# Fitting an antibody Fv to the chaperone NapD

The target was NapD from Marinobacter, or possibly one domain of it: MPEQCHIASLLVHVRPDASQGLMDYLAAHRDIEVHAASPEGKLVLVVERSRPDGITDALEQLAGQPGVVNCVLIYHESMTAMEGDQVLTGSAGAPAA

The starting Fv was: VH: EVQLVESGGGLVQPGGSLRLSCAASGFDSSYSVYHWVRQAPGKGLEWVASIYTYNGYTYYADSVKGRFTISADTSKNTAYLQMNSLRAEDTAVYYCARRILSFDPELNQMYWGQGTLVTVSS VL: DIQMTQSPSSLSASVGDRVTITCRASQSIFFYFAWYQQKPGKAPKLLIYSASTLASGVPSRFSGSRSGTDFTLTISSLQPEDFATYYCQQDRRGRLTFGQGTKVEIK

The predicted pose of the binder on its target:
Amino acid sequence: MPEQCHIASLLVHVRPDASQGLMDYLAAHRDIEVHAASPEGKLVLVVERSRPDGITDALEQLAGQPGVVNCVLIYHESMTAMEGDQVLTGSAGAPAA
Amino acid sequence: EVQLVESGGGLVQPGGSLRLSCAASGFDSSYSVYHWVRQAPGKGLEWVASIYTYNGYTYYADSVKGRFTISADTSKNTAYLQMNSLRAEDTAVYYCARRILSFDPELNQMYWGQGTLVTVSS
Amino acid sequence: DIQMTQSPSSLSASVGDRVTITCRASQSIFFYFAWYQQKPGKAPKLLIYSASTLASGVPSRFSGSRSGTDFTLTISSLQPEDFATYYCQQDRRGRLTFGQGTKVEIK
């Protein structure tokens, strides 16, 4: 099953008073991993999809959540499932918080 | 400083039960991942179970699925491993490990306890 | 399940030698990769996280690199205190997998 693998790190900023609502949304979406969170409402999320528009869809869905002020892509890596690691944008290292 | 202290190990007969605890200190957070990792005498490291505290999701190695249960109490910064139906092959030093989901990279790295010994023998 | 294939299983080297240990993941793990050092009777000690980031307090002779699903730990000049077993580890998607370990012996 030779599929594309698209993995992205997203930076999301939510108003603190809406933070719990976003966390409840994320808890229902097992495909979105919380990599980092702060008391000020900043999060780094990691998303994996089989298609490139899956990353765009995730950005749009997160941006539409109540209280989300900003939602941006930090890293995007795409590859075939057989090779696993092509660096197309950003750093090949750890995402910065 | 982030510290982890495991407890609850001991000698138990096959078919018995034990509950391990992993008390974390040095930084309180409801956004943590706890892992249990074991090492049988003379063997390598074997992952056992994990829990993400913010959503309660758990993951288990096939060798322990159905017998072991990982849980956490974020108000106490403590993770637990309930081990039932113990077998001789479960004999190992059990380590707790923790990563805090923080923007501070010093916290968002893996910290380990010193381990607690579990011996399953007749 | 993600398999981590580590090599070699053991090696012998002299103080001052350059030592290289490799690990291959069976599928993409992004940067969810770490190297550990373990001495007898002690807990594993984190050396490298996120594939190439040196953990606090770890000497600069240690370095990590990534090429696709291949990961490398390098010790540029082996010291007597580097006698230990080394493990690679992935933690993508809430599951951990360790390589089988590499025992480094000082001649």

Numbering is sequential along each chain. Binder residues are marked VH or VL, and all others belong to NapD. Every structure and binding outcome here came from computation, not experiment.

The site spanned a helix and neighbouring strands. In the starting model, VH tyrosines met Met23, Ala27, Arg30 and Glu33. VH Leu101 paired its backbone with Ala37, and VH Phe103 lay among Leu11, Ala36 to Ser38, and Lys42 to Val44. VL Phe30 covered Ile7 and Val46, while VL Arg92 and VL Arg93 formed salt bridges with Glu48, and VL Arg66 with Glu77.

## 1. VH p.Tyr57Phe/VH p.Arg99Ser/VL p.Phe30Val

Swapping in these three changes left the Fv a far weaker predicted binder than the start. VH Phe57 lacked the hydroxyl that had bonded to the Ala27 backbone, and VH Ser99 lost the arginine's glancing contact with Glu33 and His35. VL Val30 kept Ile7 but exchanged Val46 and Glu77 for Tyr75. The Fv shifted, and new hydrogen bonds elsewhere evidently did not compensate.

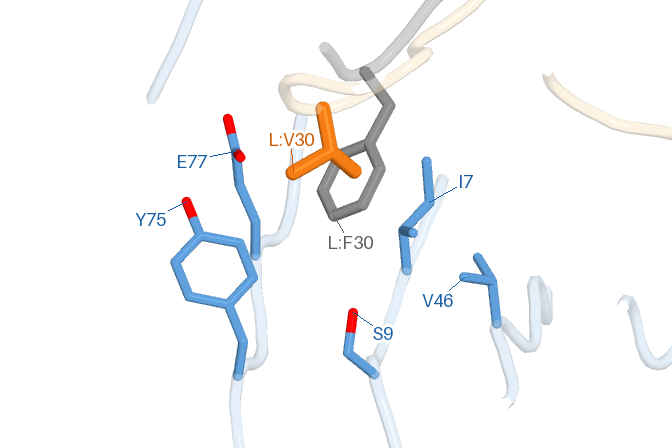
VL p.Phe30Val beside Ile7, Val46, Tyr75 and Glu77, with the old side chain gray, the new one orange and NapD residues blue. Throughout, dashed lines are the polar contacts of just the one model drawn; the text counts only contacts that most of the models share.

## 2. VL p.Arg93Gln

The predicted outcome of VL p.Arg93Gln was no real change in binding. Glutamine gave up the salt bridge and only grazed Glu48, while VH Tyr59 gained a hydrogen bond to Arg30. The neighbouring VL Arg92 may have sufficed for that carboxylate. The starting design was retained.

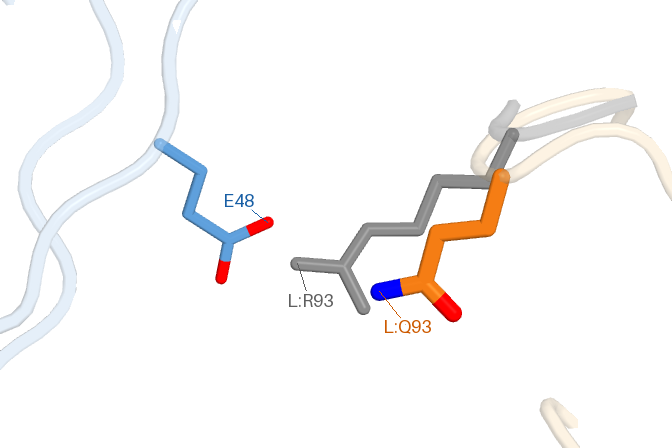
VL p.Arg93Gln beside Glu48.

## 3. VL p.Ile29Phe

With VL p.Ile29Phe, predicted binding improved. Isoleucine had made no lasting contact, whereas the ring lay against Ile7, Val46 and Tyr75, taking over the first two from VL Phe30. As the Fv moved, VH Arg99 gained a salt bridge to Glu33 and a hydrogen bond to His35. Both the hydrophobic cover and these polar contacts plausibly helped. This became the best design so far.

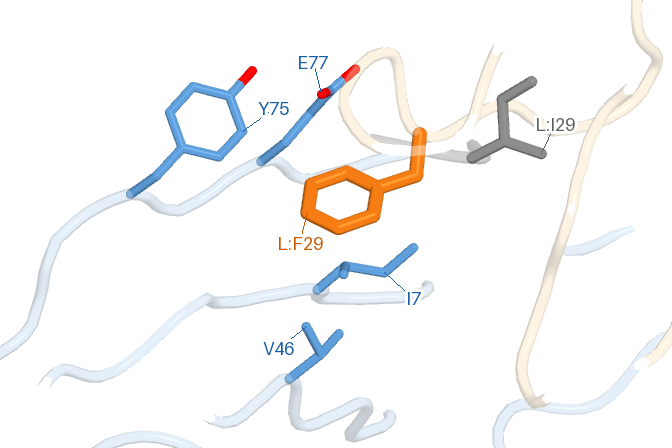
VL p.Ile29Phe near Ile7, Val46 and Tyr75, with the old binder superposed on the new pose.

## 4. VH p.Tyr57Phe

Introducing VH p.Tyr57Phe alone left an about equally good predicted binder, and it was not kept. The ring still rested on Arg30 without the hydrogen bond to Ala27. The hydroxyl therefore seemed dispensable, which cast suspicion on the other changes in mutant 1.

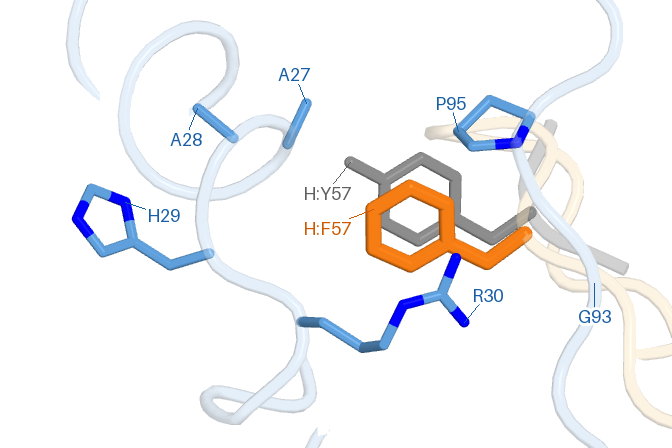
VH p.Tyr57Phe alongside Ala27 to Arg30.

## 5. VH p.Tyr31Pro/VL p.Arg92Gly

The outcome of this pair was a large loss of predicted binding. VH Pro31 abandoned Met23 and Ala37, VL Gly92 lost the Glu48 salt bridge, and VL Phe29 slipped off Tyr75. Two separate parts of the interface were stripped together, so their costs could not be distinguished.

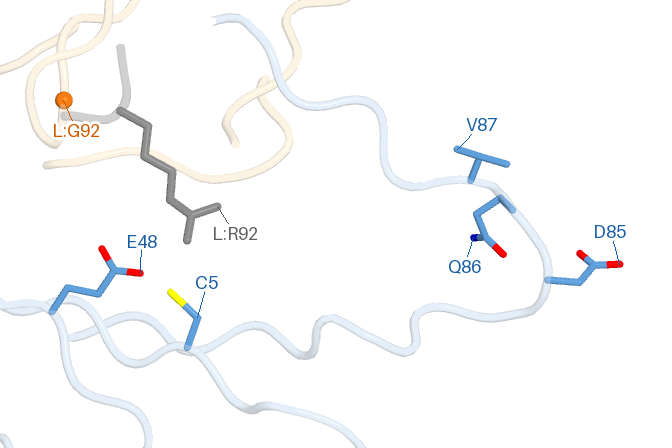
VL p.Arg92Gly near Cys5, Glu48 and Gln86.

## 6. VH p.Phe103Trp/VL p.Tyr32Ile/VL p.Arg93Gly

With these changes, modelled binding weakened sharply. VH Trp103 kept most of the phenylalanine's neighbours and added a hydrogen bond to the Lys42 backbone. However, VL Ile32 could not reproduce the tyrosine's hydrogen bonds to Glu33 and His35, and VL Gly93 surrendered the Glu48 salt bridge. The polar losses offered one explanation, though the bulkier indole may also have cost something.

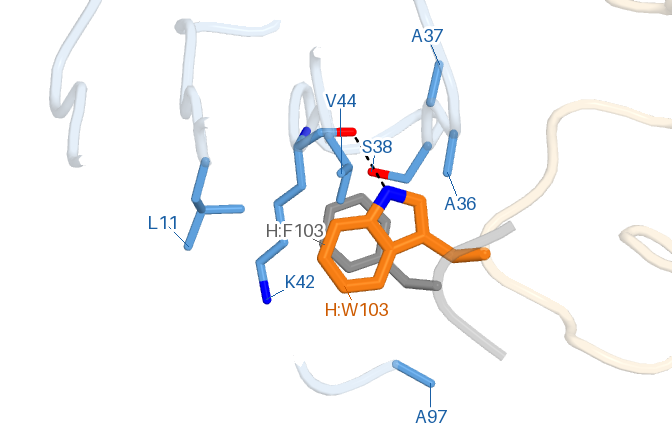
VH p.Phe103Trp among Leu11, Ala36, Lys42 and Val44.

## 7. VL p.Phe29Tyr/VL p.Arg92Tyr

Swapping in two tyrosines made the Fv a weaker predicted binder. VL Tyr29 held Ile7 but lost Val46 and Tyr75, perhaps because a hydroxyl suited that nonpolar surface poorly. VL Tyr92 still reached Glu48, but offered a neutral hydrogen bond in place of a charge pair.

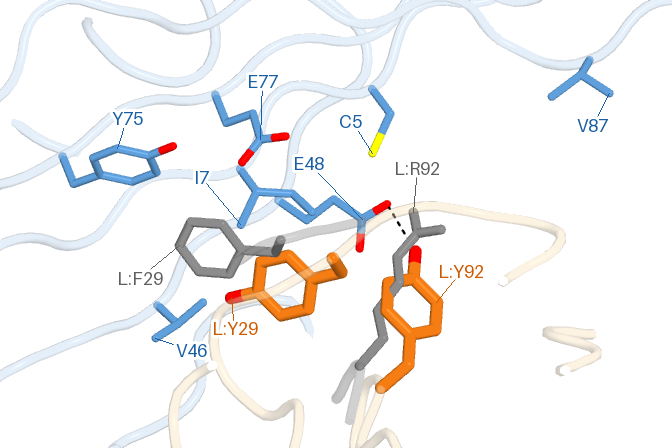
VL p.Phe29Tyr/VL p.Arg92Tyr with Ile7, Val46, Glu48 and Tyr75.

## 8. VH p.Asn108Val/VL p.Arg92Gln

The computed result of this mutant was a loss of binding. VH Val108 had no side-chain amide to bond to the His35 backbone, although VH Arg99 moved over to it from the histidine's ring. VL Gln92 merely brushed Glu48. This again suggested a role for positive charge there, without isolating it.

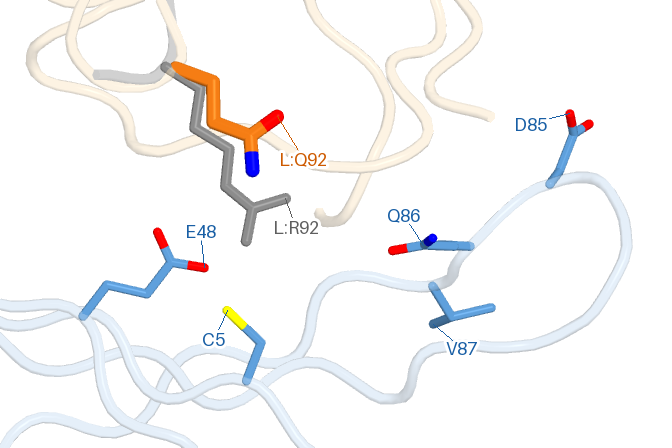
VL p.Arg92Gln near Cys5, Glu48 and Gln86.

## 9. VH p.Asn55Ser/VL p.Tyr32Arg

With this pair, predicted binding strengthened. VH Ser55 touched Ala27 as asparagine had. VL Arg32 preserved a hydrogen bond to His35 and replaced the one to Glu33 with a salt bridge, while letting go of Val46. Charge complementarity was the likelier cause, but neither change was tested alone, and VL Phe29 also moved from Val46 and Tyr75 to Met79. Both changes were carried forward.

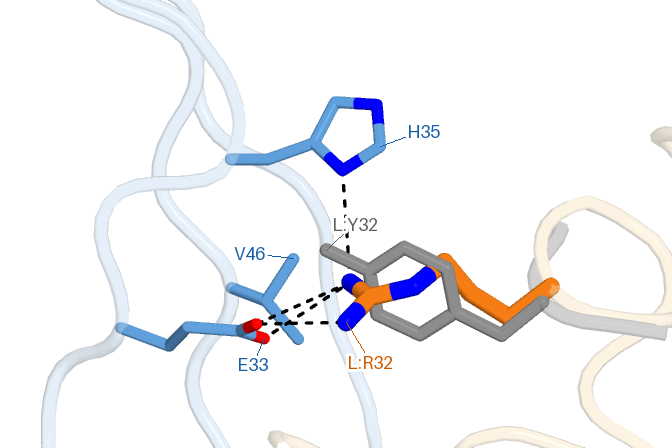
VL p.Tyr32Arg with Glu33, His35 and Val46.

## 10. VL p.Arg93His

Substituting histidine left predicted affinity about level with the best design so far, which stood. VL His93 traded the Glu48 salt bridge for hydrogen bonds to Glu33 and Glu48. As with glutamine earlier, a polar side chain seemed enough here.

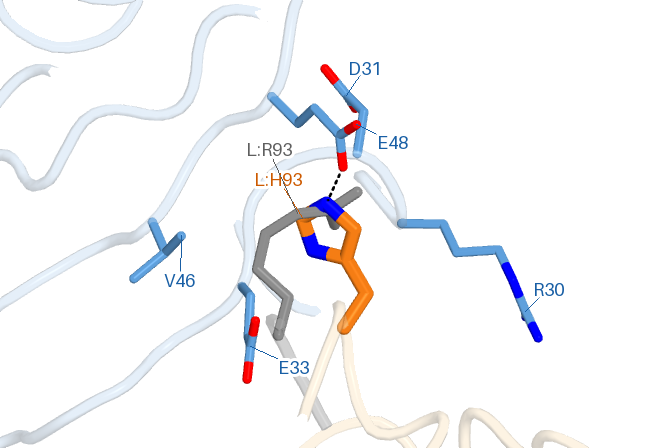
VL p.Arg93His near Glu33, Val46 and Glu48.

## 11. VH p.Phe103Leu/VL p.Phe30Ile

The outcome of these changes was no appreciable difference in modelled binding, and neither was kept. VH Leu103 retained Ala36, Ser38 and Lys42 but lost Ala37, Leu43 and Val44. VL Ile30 settled against Tyr75, which phenylalanine had only skimmed. Either aliphatic side chains were adequate at both positions, or a gain offset a loss.

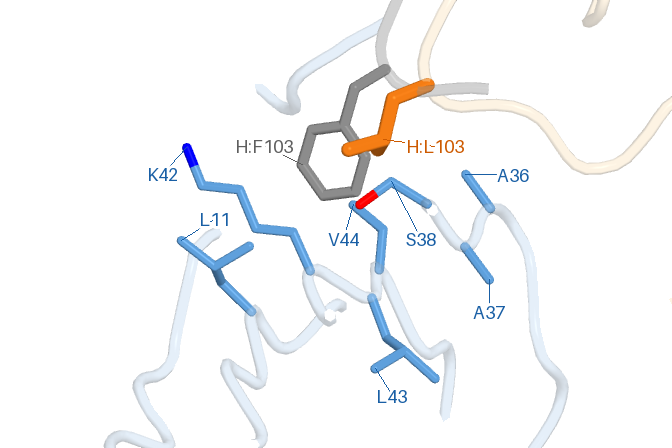
VH p.Phe103Leu among Ala36 to Ser38 and Lys42 to Val44.

## 12. VH p.Arg99Pro/VH p.Phe103Tyr

With these CDR-H3 changes, predicted binding fell steeply. No reliable placement of the Fv emerged, so there were no new contacts to interpret. Proline could not have supplied the arginine's links to Glu33 and His35 and may have distorted the loop, while tyrosine would have brought a hydroxyl into a largely nonpolar patch.

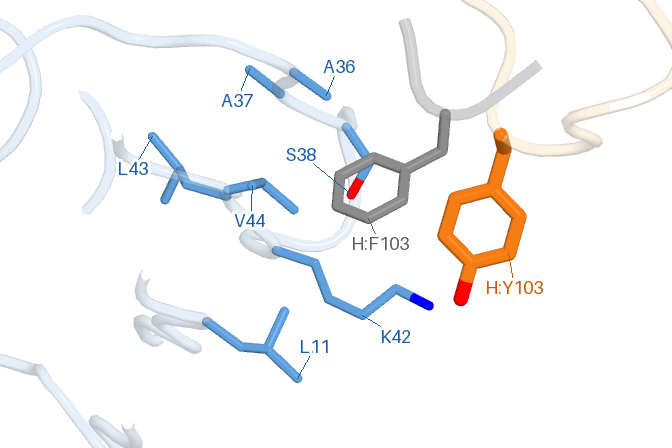
VH p.Phe103Tyr superposed on the earlier design's pose, near Leu11, Ala36, Lys42 and Val44.

## 13. VH p.Tyr54Phe/VH p.Thr58Tyr

Swapping in this pair gave a weaker predicted binder. VH Phe54 stayed against Met23 and Val34 and added Ala27, but lost the hydrogen bond to the Val34 backbone. VH Tyr58 kept the main-chain bond to Arg30. The missing hydroxyl or the added bulk could have prompted the accompanying shift in pose.

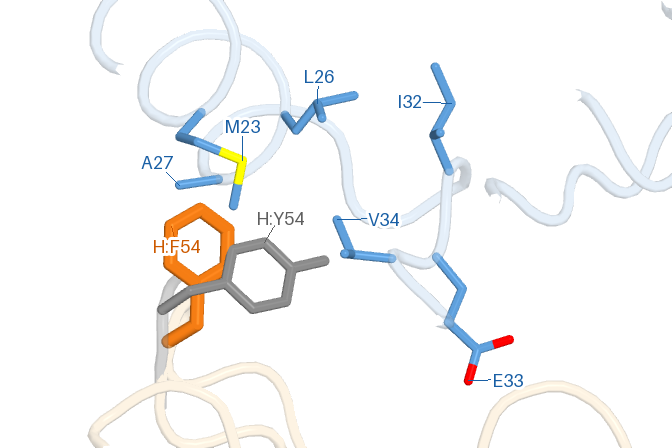
VH p.Tyr54Phe beside Met23, Ala27 and Val34.

## 14. VH p.Thr58Leu/VH p.Leu101Ile/VL p.Gly94Ser

The outcome of this triple change was a loss of computed binding. VH Leu58 preserved the backbone bond to Arg30, and VL Ser94 lost only a faint contact with Glu33. VH Ile101 remained against Val34 and His35 but no longer paired with the Ala37 backbone, possibly because of its β-branch. The VL Arg66 salt bridge to Glu77 also disappeared.

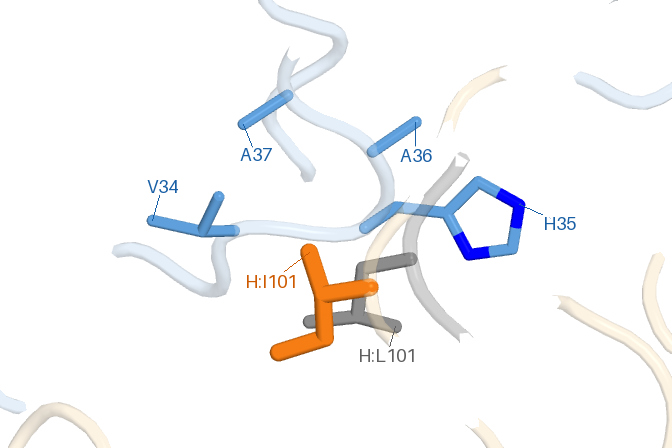
VH p.Leu101Ile along Val34 to Ala37.

## 15. VH p.Tyr57Leu/VL p.Ser28Leu

With two new leucines, predicted binding held steady. VL Leu28 spread across Cys5, Ile7 and Glu77 to Met79, where serine had scarcely reached Met79. VH Leu57 kept Arg30 but lost Ala27, and hydrogen bonds from VH Tyr54 to Val34 and VH Arg99 to His35 broke. Gains and losses may have cancelled, and the mutant was set aside.

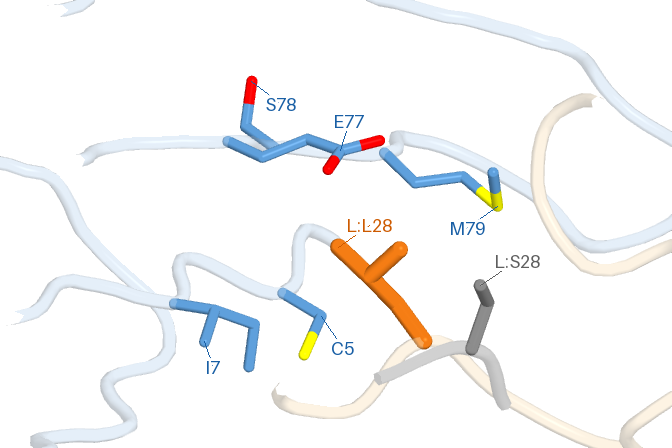
VL p.Ser28Leu near Cys5, Ile7 and Met79, with the old binder superposed on the new pose.

## 16. VH p.Tyr52Asn/VH p.Tyr57Trp/VH p.Asn108Gln

Introducing these three changes made the Fv a stronger predicted binder. VH Trp57 lay along Ala27 to Arg30 and hydrogen-bonded to the backbone at Leu26 and Ala27. VH Asn52 exchanged the tyrosine's bond to Glu33 for one to the Val34 backbone. VH Gln108 bonded to the His35 side chain instead of its backbone, which VH Arg99 took up while losing its Glu33 salt bridge. Better cover of the helix end may have helped, but the credit belonged to the set, which was carried forward.

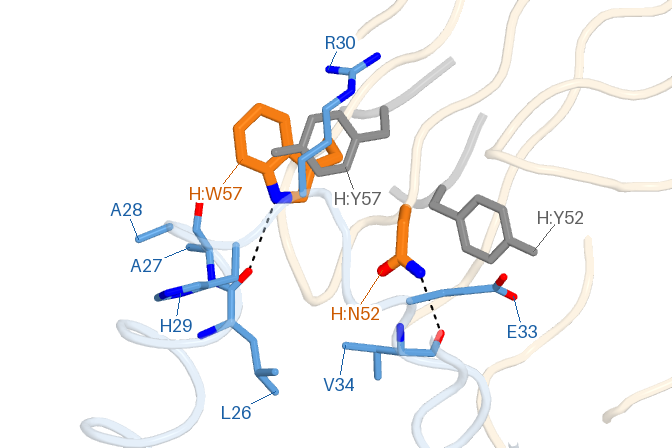
VH p.Tyr57Trp/VH p.Tyr52Asn with Leu26 to Arg30, Glu33 and Val34.

## 17. VH p.Ser55Pro

The outcome of VH p.Ser55Pro was a large drop in predicted binding. Serine had made only glancing contacts, and proline actually pressed against Met23 and Ala27. Yet VH Trp57 lost Ala28 and its bond to Leu26, and VH Tyr31 moved from Met23 to Ala37. Proline's constrained backbone probably disturbed how CDR-H2 presented its neighbours.

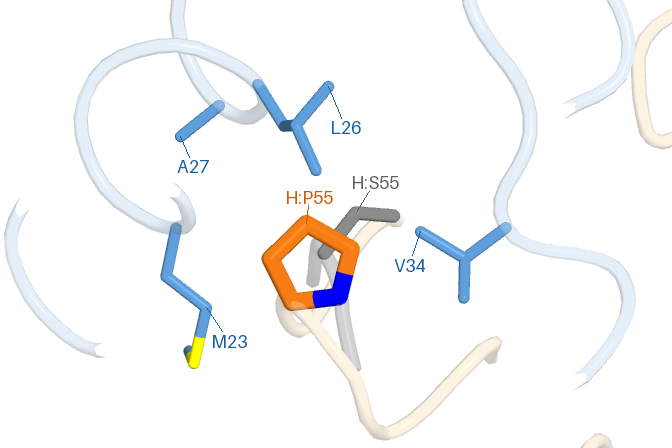
VH p.Ser55Pro beside Met23, Leu26, Ala27 and Val34.

## What NapD asked of a binder

The best design overall was mutant 16, predicted to bind far better than the start. It combined VH p.Tyr52Asn/p.Asn55Ser/p.Tyr57Trp/p.Asn108Gln with VL p.Ile29Phe/p.Tyr32Arg.

Its sequence was: VH: EVQLVESGGGLVQPGGSLRLSCAASGFDSSYSVYHWVRQAPGKGLEWVASINTYSGWTYYADSVKGRFTISADTSKNTAYLQMNSLRAEDTAVYYCARRILSFDPELQQMYWGQGTLVTVSS VL: DIQMTQSPSSLSASVGDRVTITCRASQSFFFRFAWYQQKPGKAPKLLIYSASTLASGVPSRFSGSRSGTDFTLTISSLQPEDFATYYCQQDRRGRLTFGQGTKVEIK

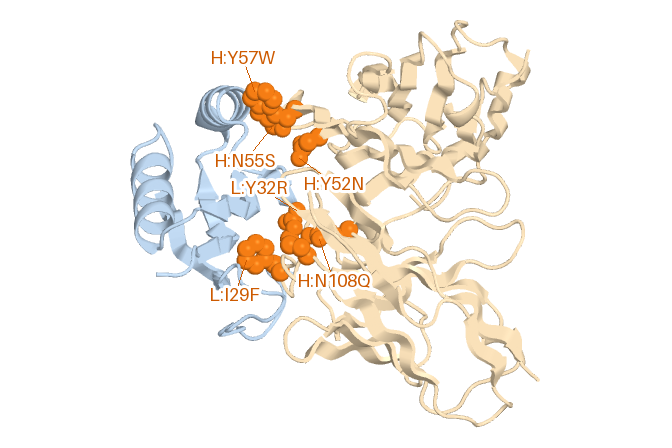
The whole final complex, with NapD pale blue, the Fv pale orange and side chains that differ from the start as orange spheres.

The predictions favored hydrophobic cover in three places. VL Phe29 served the Ile7 surface and was the only gain traced to a single change. VH Tyr54 and VH Trp57 covered the region from Met23 to Arg30. VH Phe103 occupied the patch around Ala36 and Val44, where leucine was tolerated in one double mutant. Hydrogen bonds to NapD's backbone, notably from VH Asn52 and the main chain of VH Leu101, accompanied this packing.

The models also favored arginine facing the glutamates: VL Arg32 at Glu33, VL Arg92 at Glu48 and the unvaried VL Arg66 at Glu77. His35 took polar partners in VH Arg99 and VH Gln108. VL position 93 was more permissive, accepting glutamine or histidine.

The clearest thing to avoid was proline at VH position 55. Predicted binding also fell whenever VL Arg92 or VH Arg99 was replaced, and when VH Tyr31, VH Tyr54 or VH Leu101 was, although always alongside other changes. On that more tentative evidence, the predictions favored leaving those side chains in place.